# Mutating a nanobody against an IrrE N-terminal-like domain

The target is an IrrE N-terminal-like domain-containing protein from Methylococcaceae.

Target sequence: MNTFILSDNGKPNHKAVEILTKYWDGVLPIDPAAIAAKMGITVIPVSSRGYSGKAYQVNNQSVIEYDQTEFLLRQRFTIAHELGHHVLSHTDNGHQFRDEANKFSFNISIPEETQANKFAAELLAPEIAIKHFVFKEKINSLTQLAELFSVSTVVMKYRLTNLGLL

Starting nanobody, numbered sequentially along the chain: DVQLVESGGGVVQPGGSLRLSCVASGYDFKTYSSGWYRQAPGKEREKVAHIFIDGNTDYADSAKGRFTISRDESKNTVYLQMNSLRPEDTAAYYCRAVRVLLFLDYWGQGTLVTVSS

Folding the sequences together gives this model.
């Protein structure tokens, strides 16, 4: 039996936690580009190519492109989202994902995009860190939490709702 | 309780070498990543190096090429080999252990490194 297959049958959240356990030093905000680099994934800033991000493989090299002209919070989420495509094996067999500059929404109909959004949200705003600040540090403002994790209030609202903290 | 005890600090001339050790006690050394930080008088504490559970490493720009972090699981020890030391490396050096799954970290009491002629 292949242990990797059992791990891949888990939820996007389980994959994000696995990655953080291996590659995160516990310092906020989480740096998705640094994590990708530790995984051997090439992260390339591009300018104004008509998409926010892109995930693909070429010659067995995983690549992430992101539009460096977008706001920094968008760049961070885009990198985490594209990393999700690689980690969840969406880029196998030459399949590539090209993500528009549109607002990332958790109500999109494409399963791979939904999974990548869930992965990105967990990676950038992990449950254990959120609960630490809410319950131990008594920080319960949506805006303050979003700033602490360097994610949008939309992403933080999604996280808090999923965790039953809103 | 997790305890981190640093040793190996001292006075060394510029260009010299030191090896710092951090002996960990407590549970599950294998479930923590480890790092070295330093604080010079009047300055903020800064990261020097970090070693992850899978053996990946990070280095501050000031340490790259001169310092090497490593770990020995059989001895529950984290090392920092410091070569080509400069006066600006003078600081108290602190060991850090991180358990990401619990969002916890621990610090040692520090060991002093002085680089002077």
């Amino acid at each position: 039996m292949n242990t990797f297959i059992l791990s891949d049958n888990g939820k996007p959240n389980h994959k994000a936690v696995e990655i953080l356990t291996k590659y995160w030093d516990g310092v906020l905000p989480i740096d998705p580009a640094a994590i990708a680099a530790k995984m051997g994934i090439t992260v390339i800033p591009v300018s104004s190519r008509g998409y926010s991000g892109k995930a693909y493989q070429v010659n067995n090299q995983s690549v992430i492109e992101y539009d460096q002209t977008e706001f920094l919070l968008r760049q961070r989420f885009t990198i985490a989202h594209e990393l999700g495509h690689h980690v969840l094996s969406h880029t196998d067999n030459g399949h590539q994902f090209r993500d528009e500059a549109n607002k990332f929404s958790f109500n999109i109909s494409i399963p791979e995009e939904t999974q990548a959004n869930k992965f990105a949200a967990e990676l950038l705003a992990p449950e254990i860190a959120i609960k630490h600040f809410v319950f131990k540090e008594k920080i319960n403002s949506l805006t303050q939490l979003a700033e602490l994790f360097s994610v949008s209030t939309v992403v933080m609202k999604y996280r808090l709702t999923n965790l039953g903290l809103l | 309780d997790v305890q981190l005890v640093e040793s190996g600090g001292g006075v060394v001339q510029p260009g010299g070498s030191l090896r710092l050790s951090c002996v960990a006690s407590g549970y599950d050394f294998k479930t923590y990543s480890s790092g070295w930080y330093r604080q010079a008088p009047g300055k903020e504490r800064e990261k020097v190096a970090h070693i992850f559970i899978d053996g990946n490493t990070d280095y501050a720009d000031s340490a790259k090429g001169r310092f090497t972090i490593s770990r020995d699981e059989s001895k529950n020890t984290v090392y920092l080999q410091m070569n080509s030391l400069r006066p600006e490396d003078t600081a108290a050096y602190y060991c850090r252990a991180v358990r990401v799954l619990l969002f916890l970290d621990y610090w040692g009491q520090g060991t002093l490194v002085t680089v002077s002629s």

All structures and binding effects here are computed, and none are measured.

## Trial 1: D54Y, D58E, L101I

What happens to predicted binding with D54Y, D58E and L101I is that it drops sharply against the starting design, our reference. In CDR2, Asp54 grazes target Lys22 and Tyr23, and Asp58 forms a salt bridge with target Lys38. CDR3's Leu101 rests on target Thr21. Glutamate keeps the charge but might reach too far, bringing it nearer target Asp25. The variant has no reliable pose, so that's a guess.

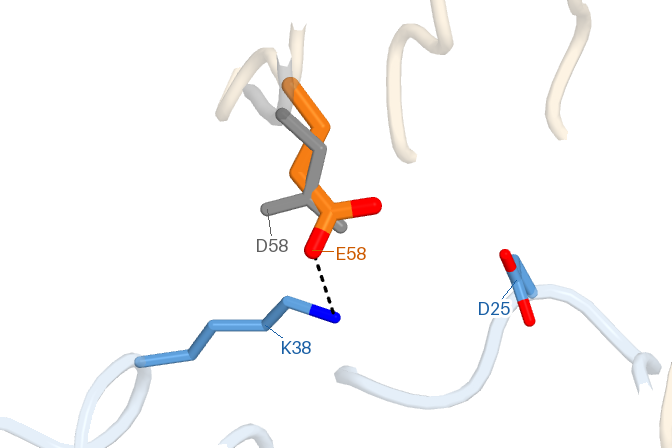
D58E beside target Asp25 and Lys38, with the old side chain gray, the new one orange and target residues blue. Each close-up shows one of several predicted models, with close polar atoms joined by dashes; some don't hold up in repeat predictions, and the text doesn't count them.

## Trial 2: F52Y, R96F, F103L

Let's talk about F52Y, R96F and F103L. They badly hurt predicted binding, leaving no dependable pose. CDR2's Phe52 lies across target residues 22–25 and Lys38. In CDR3, Arg96 hydrogen-bonds to the target's Asp25 backbone, while Phe103 nestles against target Trp24, Ile128, Ala129, His132 and Phe133. Phenylalanine can't donate arginine's bond, and leucine probably fills that patch less well.

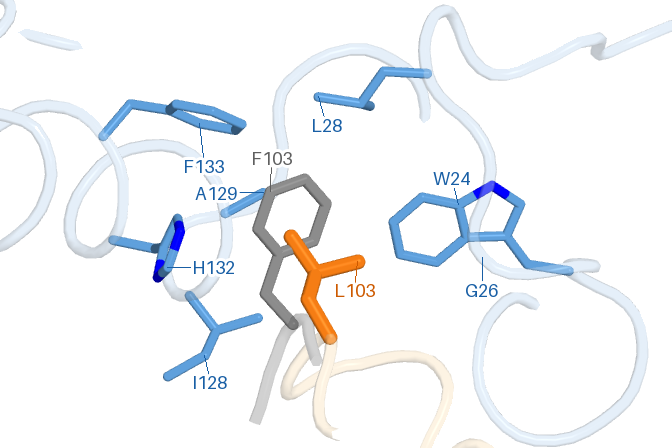
F103L among target residues including Trp24, Ile128, His132 and Phe133.

## Trial 3: I53R, N56Y, L102E

I'd call I53R, N56Y and L102E a big loser for predicted binding. The original residues make only glancing target contacts: Ile53 with Thr21 and Lys22, Asn56 with Tyr23 and Lys38, and Leu102 with Ile128. No convincing pose emerges. Added bulk or charge at the rim may be responsible, but such light contacts don't settle it.

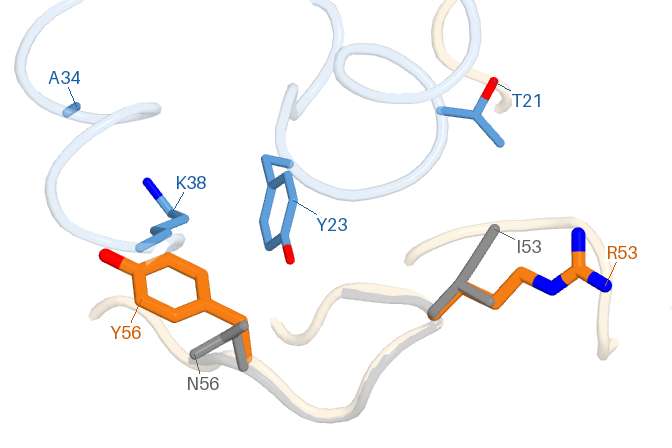
N56Y and I53R laid onto the reference pose, near target Thr21, Tyr23 and Lys38.

## Trial 4: R96Y, F103V

With R96Y and F103V, predicted binding falls steeply and the pose becomes uncertain. Tyrosine lacks the flexible, charged tip that Arg96 offers the target's Asp25 backbone. Valine is much smaller than Phe103 and likely leaves a gap beside target Trp24.

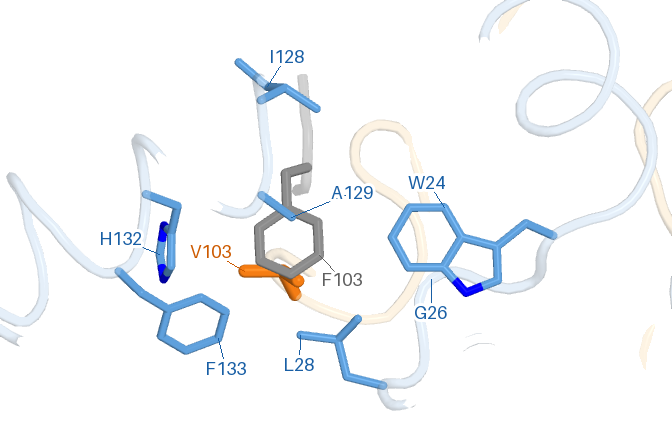
F103V laid onto the reference pose, near target Trp24, Ile128 and Phe133.

## Trial 5: N56V, L101Q

Consider N56V and L101Q. They help predicted binding, and this becomes the reference. Where Asn56 only brushed the target, Val56 packs against its Lys38, plausibly because lysine's hydrocarbon stem suits a small nonpolar neighbor. Gln101 keeps leucine's contact with target Thr21 and brings an amide near that hydroxyl. The pair shares the credit.

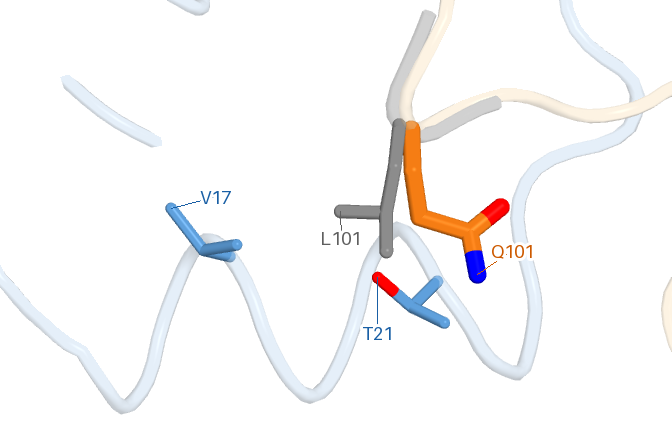
L101Q beside target Val17 and Thr21.

## Trial 6: R96G, V98K

I'd call R96G and V98K a heavy loss for predicted binding, with no trustworthy pose. Glycine removes the side chain that bonds to the target's Asp25 backbone. Lysine replaces a valine that skims target Asp25 and Gly26, and putting a positive charge there apparently doesn't compensate.

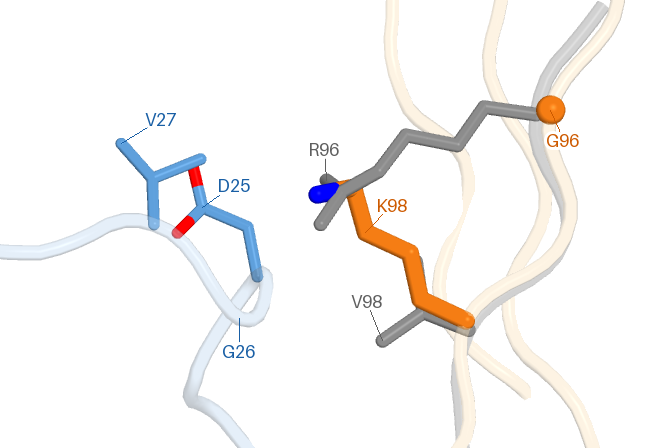
V98K and R96G near target Asp25, Gly26 and Val27.

## Trial 7: H50Y, F103V

What H50Y and F103V do to predicted binding is send it far down. CDR2's His50 sits against target Asp25, where a larger ring might not fit, and Phe103 again loses its ring. Without a credible pose, I can't divide the blame.

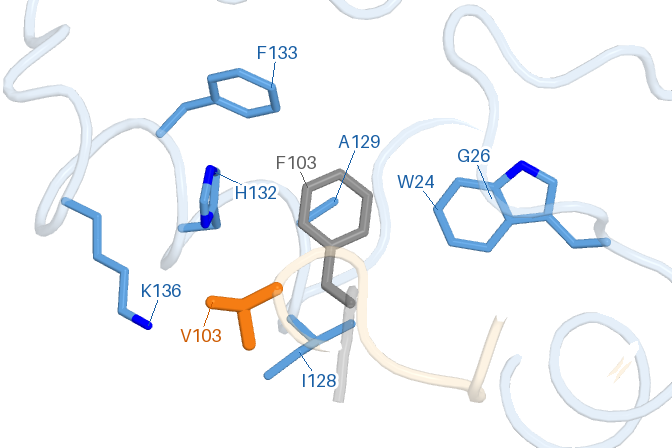
F103V laid onto the reference pose, near target Trp24, His132 and Phe133.

## Trial 8: D58Q, V100W

Let's look at D58Q and V100W. They severely weaken predicted binding, and no pose is convincing. Neutral glutamine can't reproduce Asp58's salt bridge with target Lys38. CDR3's Val100 tucks against target Thr21 and Trp24, where tryptophan may be too bulky.

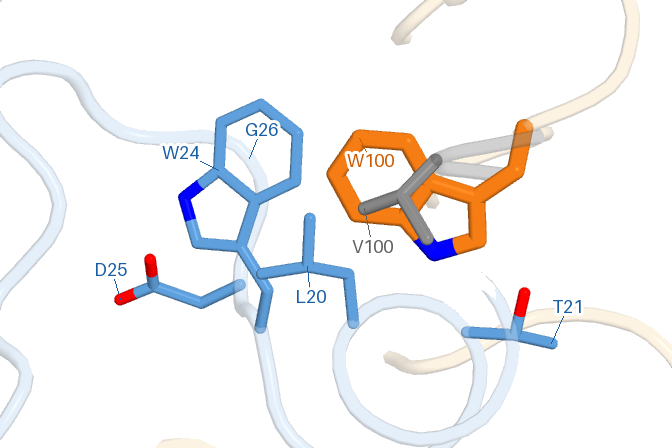
V100W laid onto the reference pose, near target Leu20, Thr21 and Trp24.

## Trial 9: F52Y, R99I, V100I

I'd call F52Y, R99I and V100I a winner for predicted binding, and they join the reference. Tyr52 keeps phenylalanine's target contacts and adds Lys22. Ile100, one carbon larger than valine, reaches target Leu20 as well as Thr21 and Trp24. The binder's Asp54 also settles against target Tyr23, while position 99 has no lasting contact before or after.

Modest growth seems to fill the interface better, though no mutation is isolated. F52Y is evidently tolerable here, which points suspicion in trial 2 toward its companions.

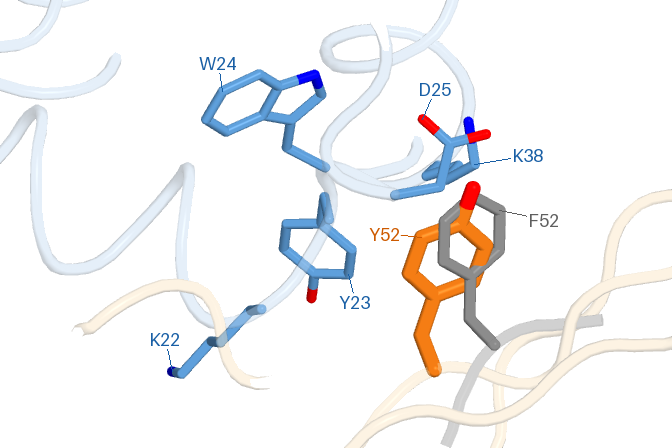
F52Y against target Lys22, Tyr23, Trp24, Asp25 and Lys38.

## Trial 10: D54S, D105E

With D54S and D105E, predicted binding stays about level, so the reference stands. Asp54 hydrogen-bonds to target Tyr23. Ser54 gives up that bond but stays against the ring, and gains packing and backbone hydrogen bonds with target Lys22. Ile100 also picks up target Asp25, and CDR3 position 105 makes no steady contact either way. It looks like an even trade.

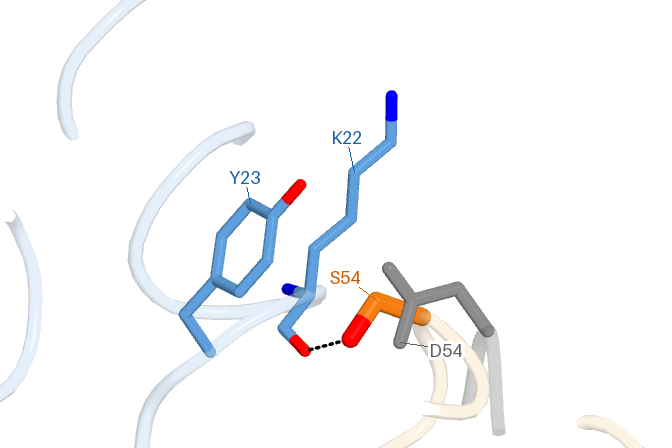
D54S beside target Lys22 and Tyr23.

## Trial 11: Y52F, D58N, I100L

Take Y52F, D58N and I100L. They greatly hurt predicted binding and leave the pose unresolved. Each looks conservative, but position 52 loses its hydroxyl, position 58 loses the charge that pairs with target Lys38, and position 100 branches differently against target Leu20, Thr21 and Trp24. Earlier references manage with Phe52, so I suspect the other two more.

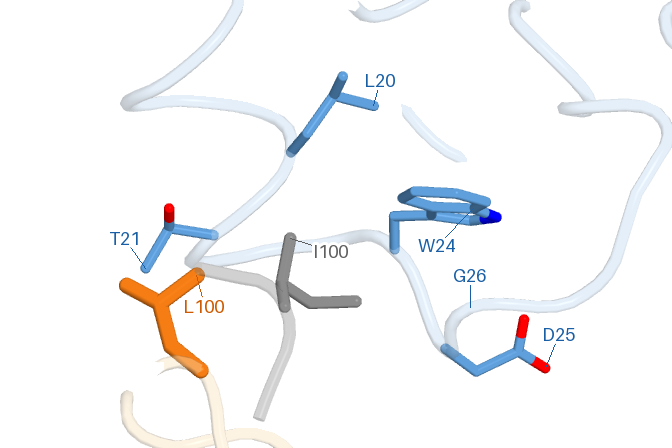
I100L laid onto the reference pose, near target Leu20, Thr21 and Trp24.

## Trial 12: V56I, I100L, F103L

I'd call V56I, I100L and F103L a major predicted setback, with no reliable pose. Val56 grows beside target Lys38, while Ile100 and Phe103, which both touch target Trp24, change shape. All three stay hydrophobic, suggesting that greasiness alone isn't enough.

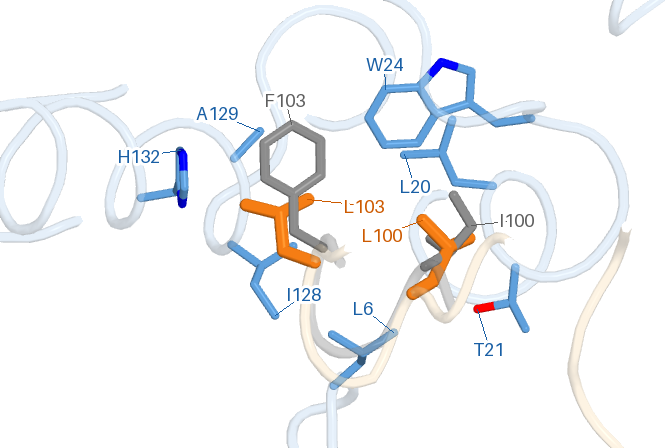
F103L and I100L near target Leu20, Trp24, Ile128 and His132.

## Trial 13: T31A, Y32L

What happens with T31A and Y32L is that predicted binding goes down. Neither CDR1 position holds a target contact before or after. Neighboring Ser33 gains a hydrogen bond to the target's Trp24 backbone, but Asp54 loses its packing on target Tyr23, and Val56 on target Lys38. Perhaps the original residues help position CDR2.

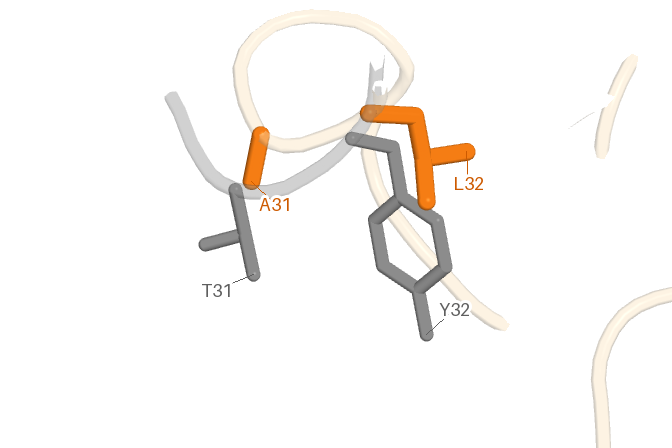
T31A and Y32L, with no target residue close enough to draw.

## Trial 14: I53V, D54S, D105E

Let's talk about I53V, D54S and D105E. They improve predicted binding and give us a new reference. Ile53 rests on target Thr21, whereas Val53 touches Lys22 too. Ser54 again bonds to the target's Lys22 backbone, and Glu105 has no steady contact. Elsewhere, Ser33 bonds to the target's Trp24 backbone and Ile100 reaches target Asp25.

Only I53V separates this from trial 10, so it earns the credit in this background. The shorter side chain may let CDR2 seat more snugly.

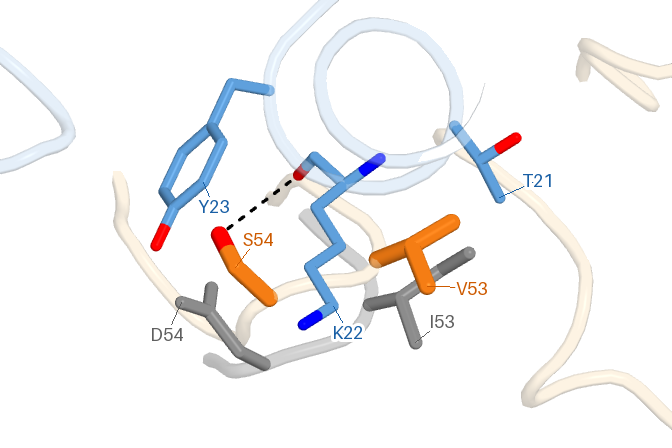
D54S and I53V beside target Thr21, Lys22 and Tyr23.

## Trial 15: Y52E, I100Q, Q101Y

I'd call Y52E, I100Q and Q101Y a big loser for predicted binding, and the pose is no longer dependable. Glutamate replaces a broad ring with a negative charge near target Asp25. Glutamine puts a polar group against target Leu20 and Trp24, and tyrosine replaces Gln101, which now hydrogen-bonds to target Thr21. Any of these could be costly.

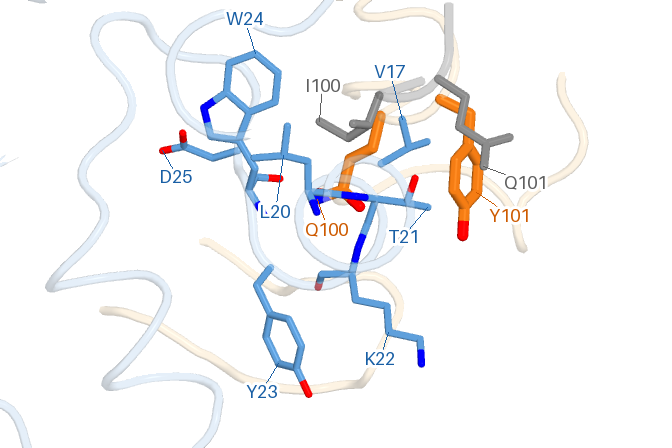
I100Q and Q101Y laid onto the reference pose, near target Leu20, Thr21 and Trp24.

## Trial 16: Y52I, V98I, F103L

With Y52I, V98I and F103L, predicted binding plunges and no firm pose is found. Val98 only skirts target Asp25 and Gly26, so the likelier problem is removing both rings that contact target Trp24. Branched side chains probably can't cover the same surface.

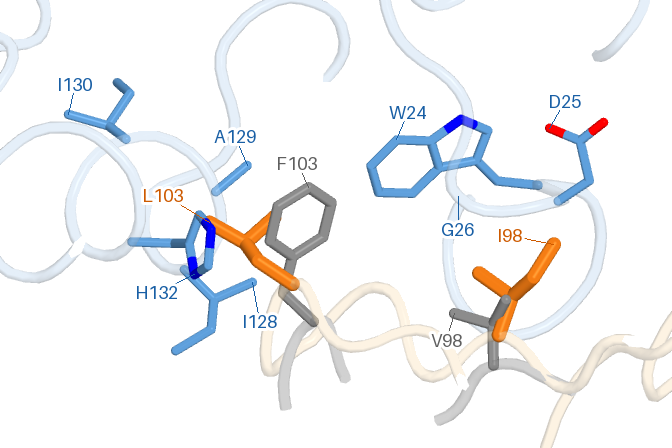
F103L and V98I laid onto the reference pose, near target Trp24, Asp25 and His132.

## Trial 17: Y52F, I100V

Consider Y52F and I100V. They hurt predicted binding, so the reference stays. Phe52 touches the same target residues as tyrosine, but Val100 no longer reaches target Asp25. Ser33 loses its bond to the target's Trp24 backbone, and Val53 comes away from target Thr21 and Lys22. Reversing these two mutations from trial 9 supports their value as a pair, without separating them.

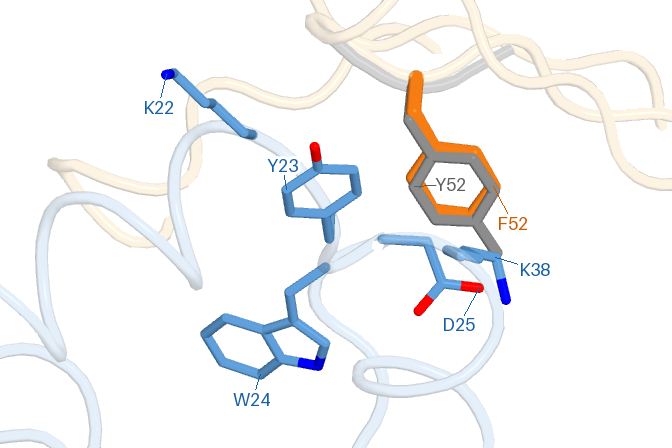
Y52F against target Lys22, Tyr23, Trp24, Asp25 and Lys38.

## What this target wants from a binder

The best design comes from trial 14 and carries F52Y, I53V, D54S, N56V, R99I, V100I, L101Q and D105E. It has a confidently modelled interface and far better predicted binding than the start.

Its sequence: DVQLVESGGGVVQPGGSLRLSCVASGYDFKTYSSGWYRQAPGKEREKVAHIYVSGVTDYADSAKGRFTISRDESKNTVYLQMNSLRPEDTAAYYCRAVIIQLFLEYWGQGTLVTVSS

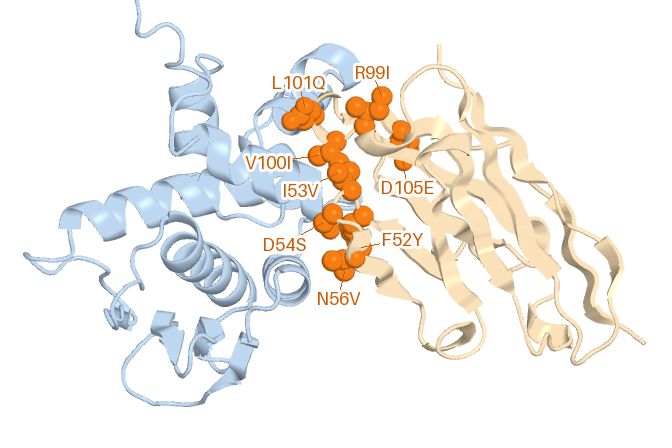
The final complex, with the target pale blue, the binder pale orange and side chains that differ from the start as orange spheres.

The predictions favor a binder that wraps target residues 20–25. That means an aromatic at binder position 52, and Phe103 joining target Trp24 to the helix bearing Ile128, Ala129, His132 and Phe133. Tyr52 with Ile100 does better than Phe52 with Val100. Compact Val53, Ser54 and Val56 suit the rim, and Gln101 offers target Thr21 a polar partner.

Around target Asp25, the favored design keeps a salt bridge from framework Lys47, packing from His50 and a backbone bond from Arg96. Ser33 bonds to the target's Trp24 backbone, and Asp58 pairs with target Lys38.

The predictions argue against replacing Asp58, Arg96 or Phe103, removing the ring at 52, putting leucine, glutamine or tryptophan at 100, or trimming Thr31 and Tyr32 together. Each of these comes bundled with other mutations, so the warnings are firmest where they recur, at binder positions 58, 96 and 103.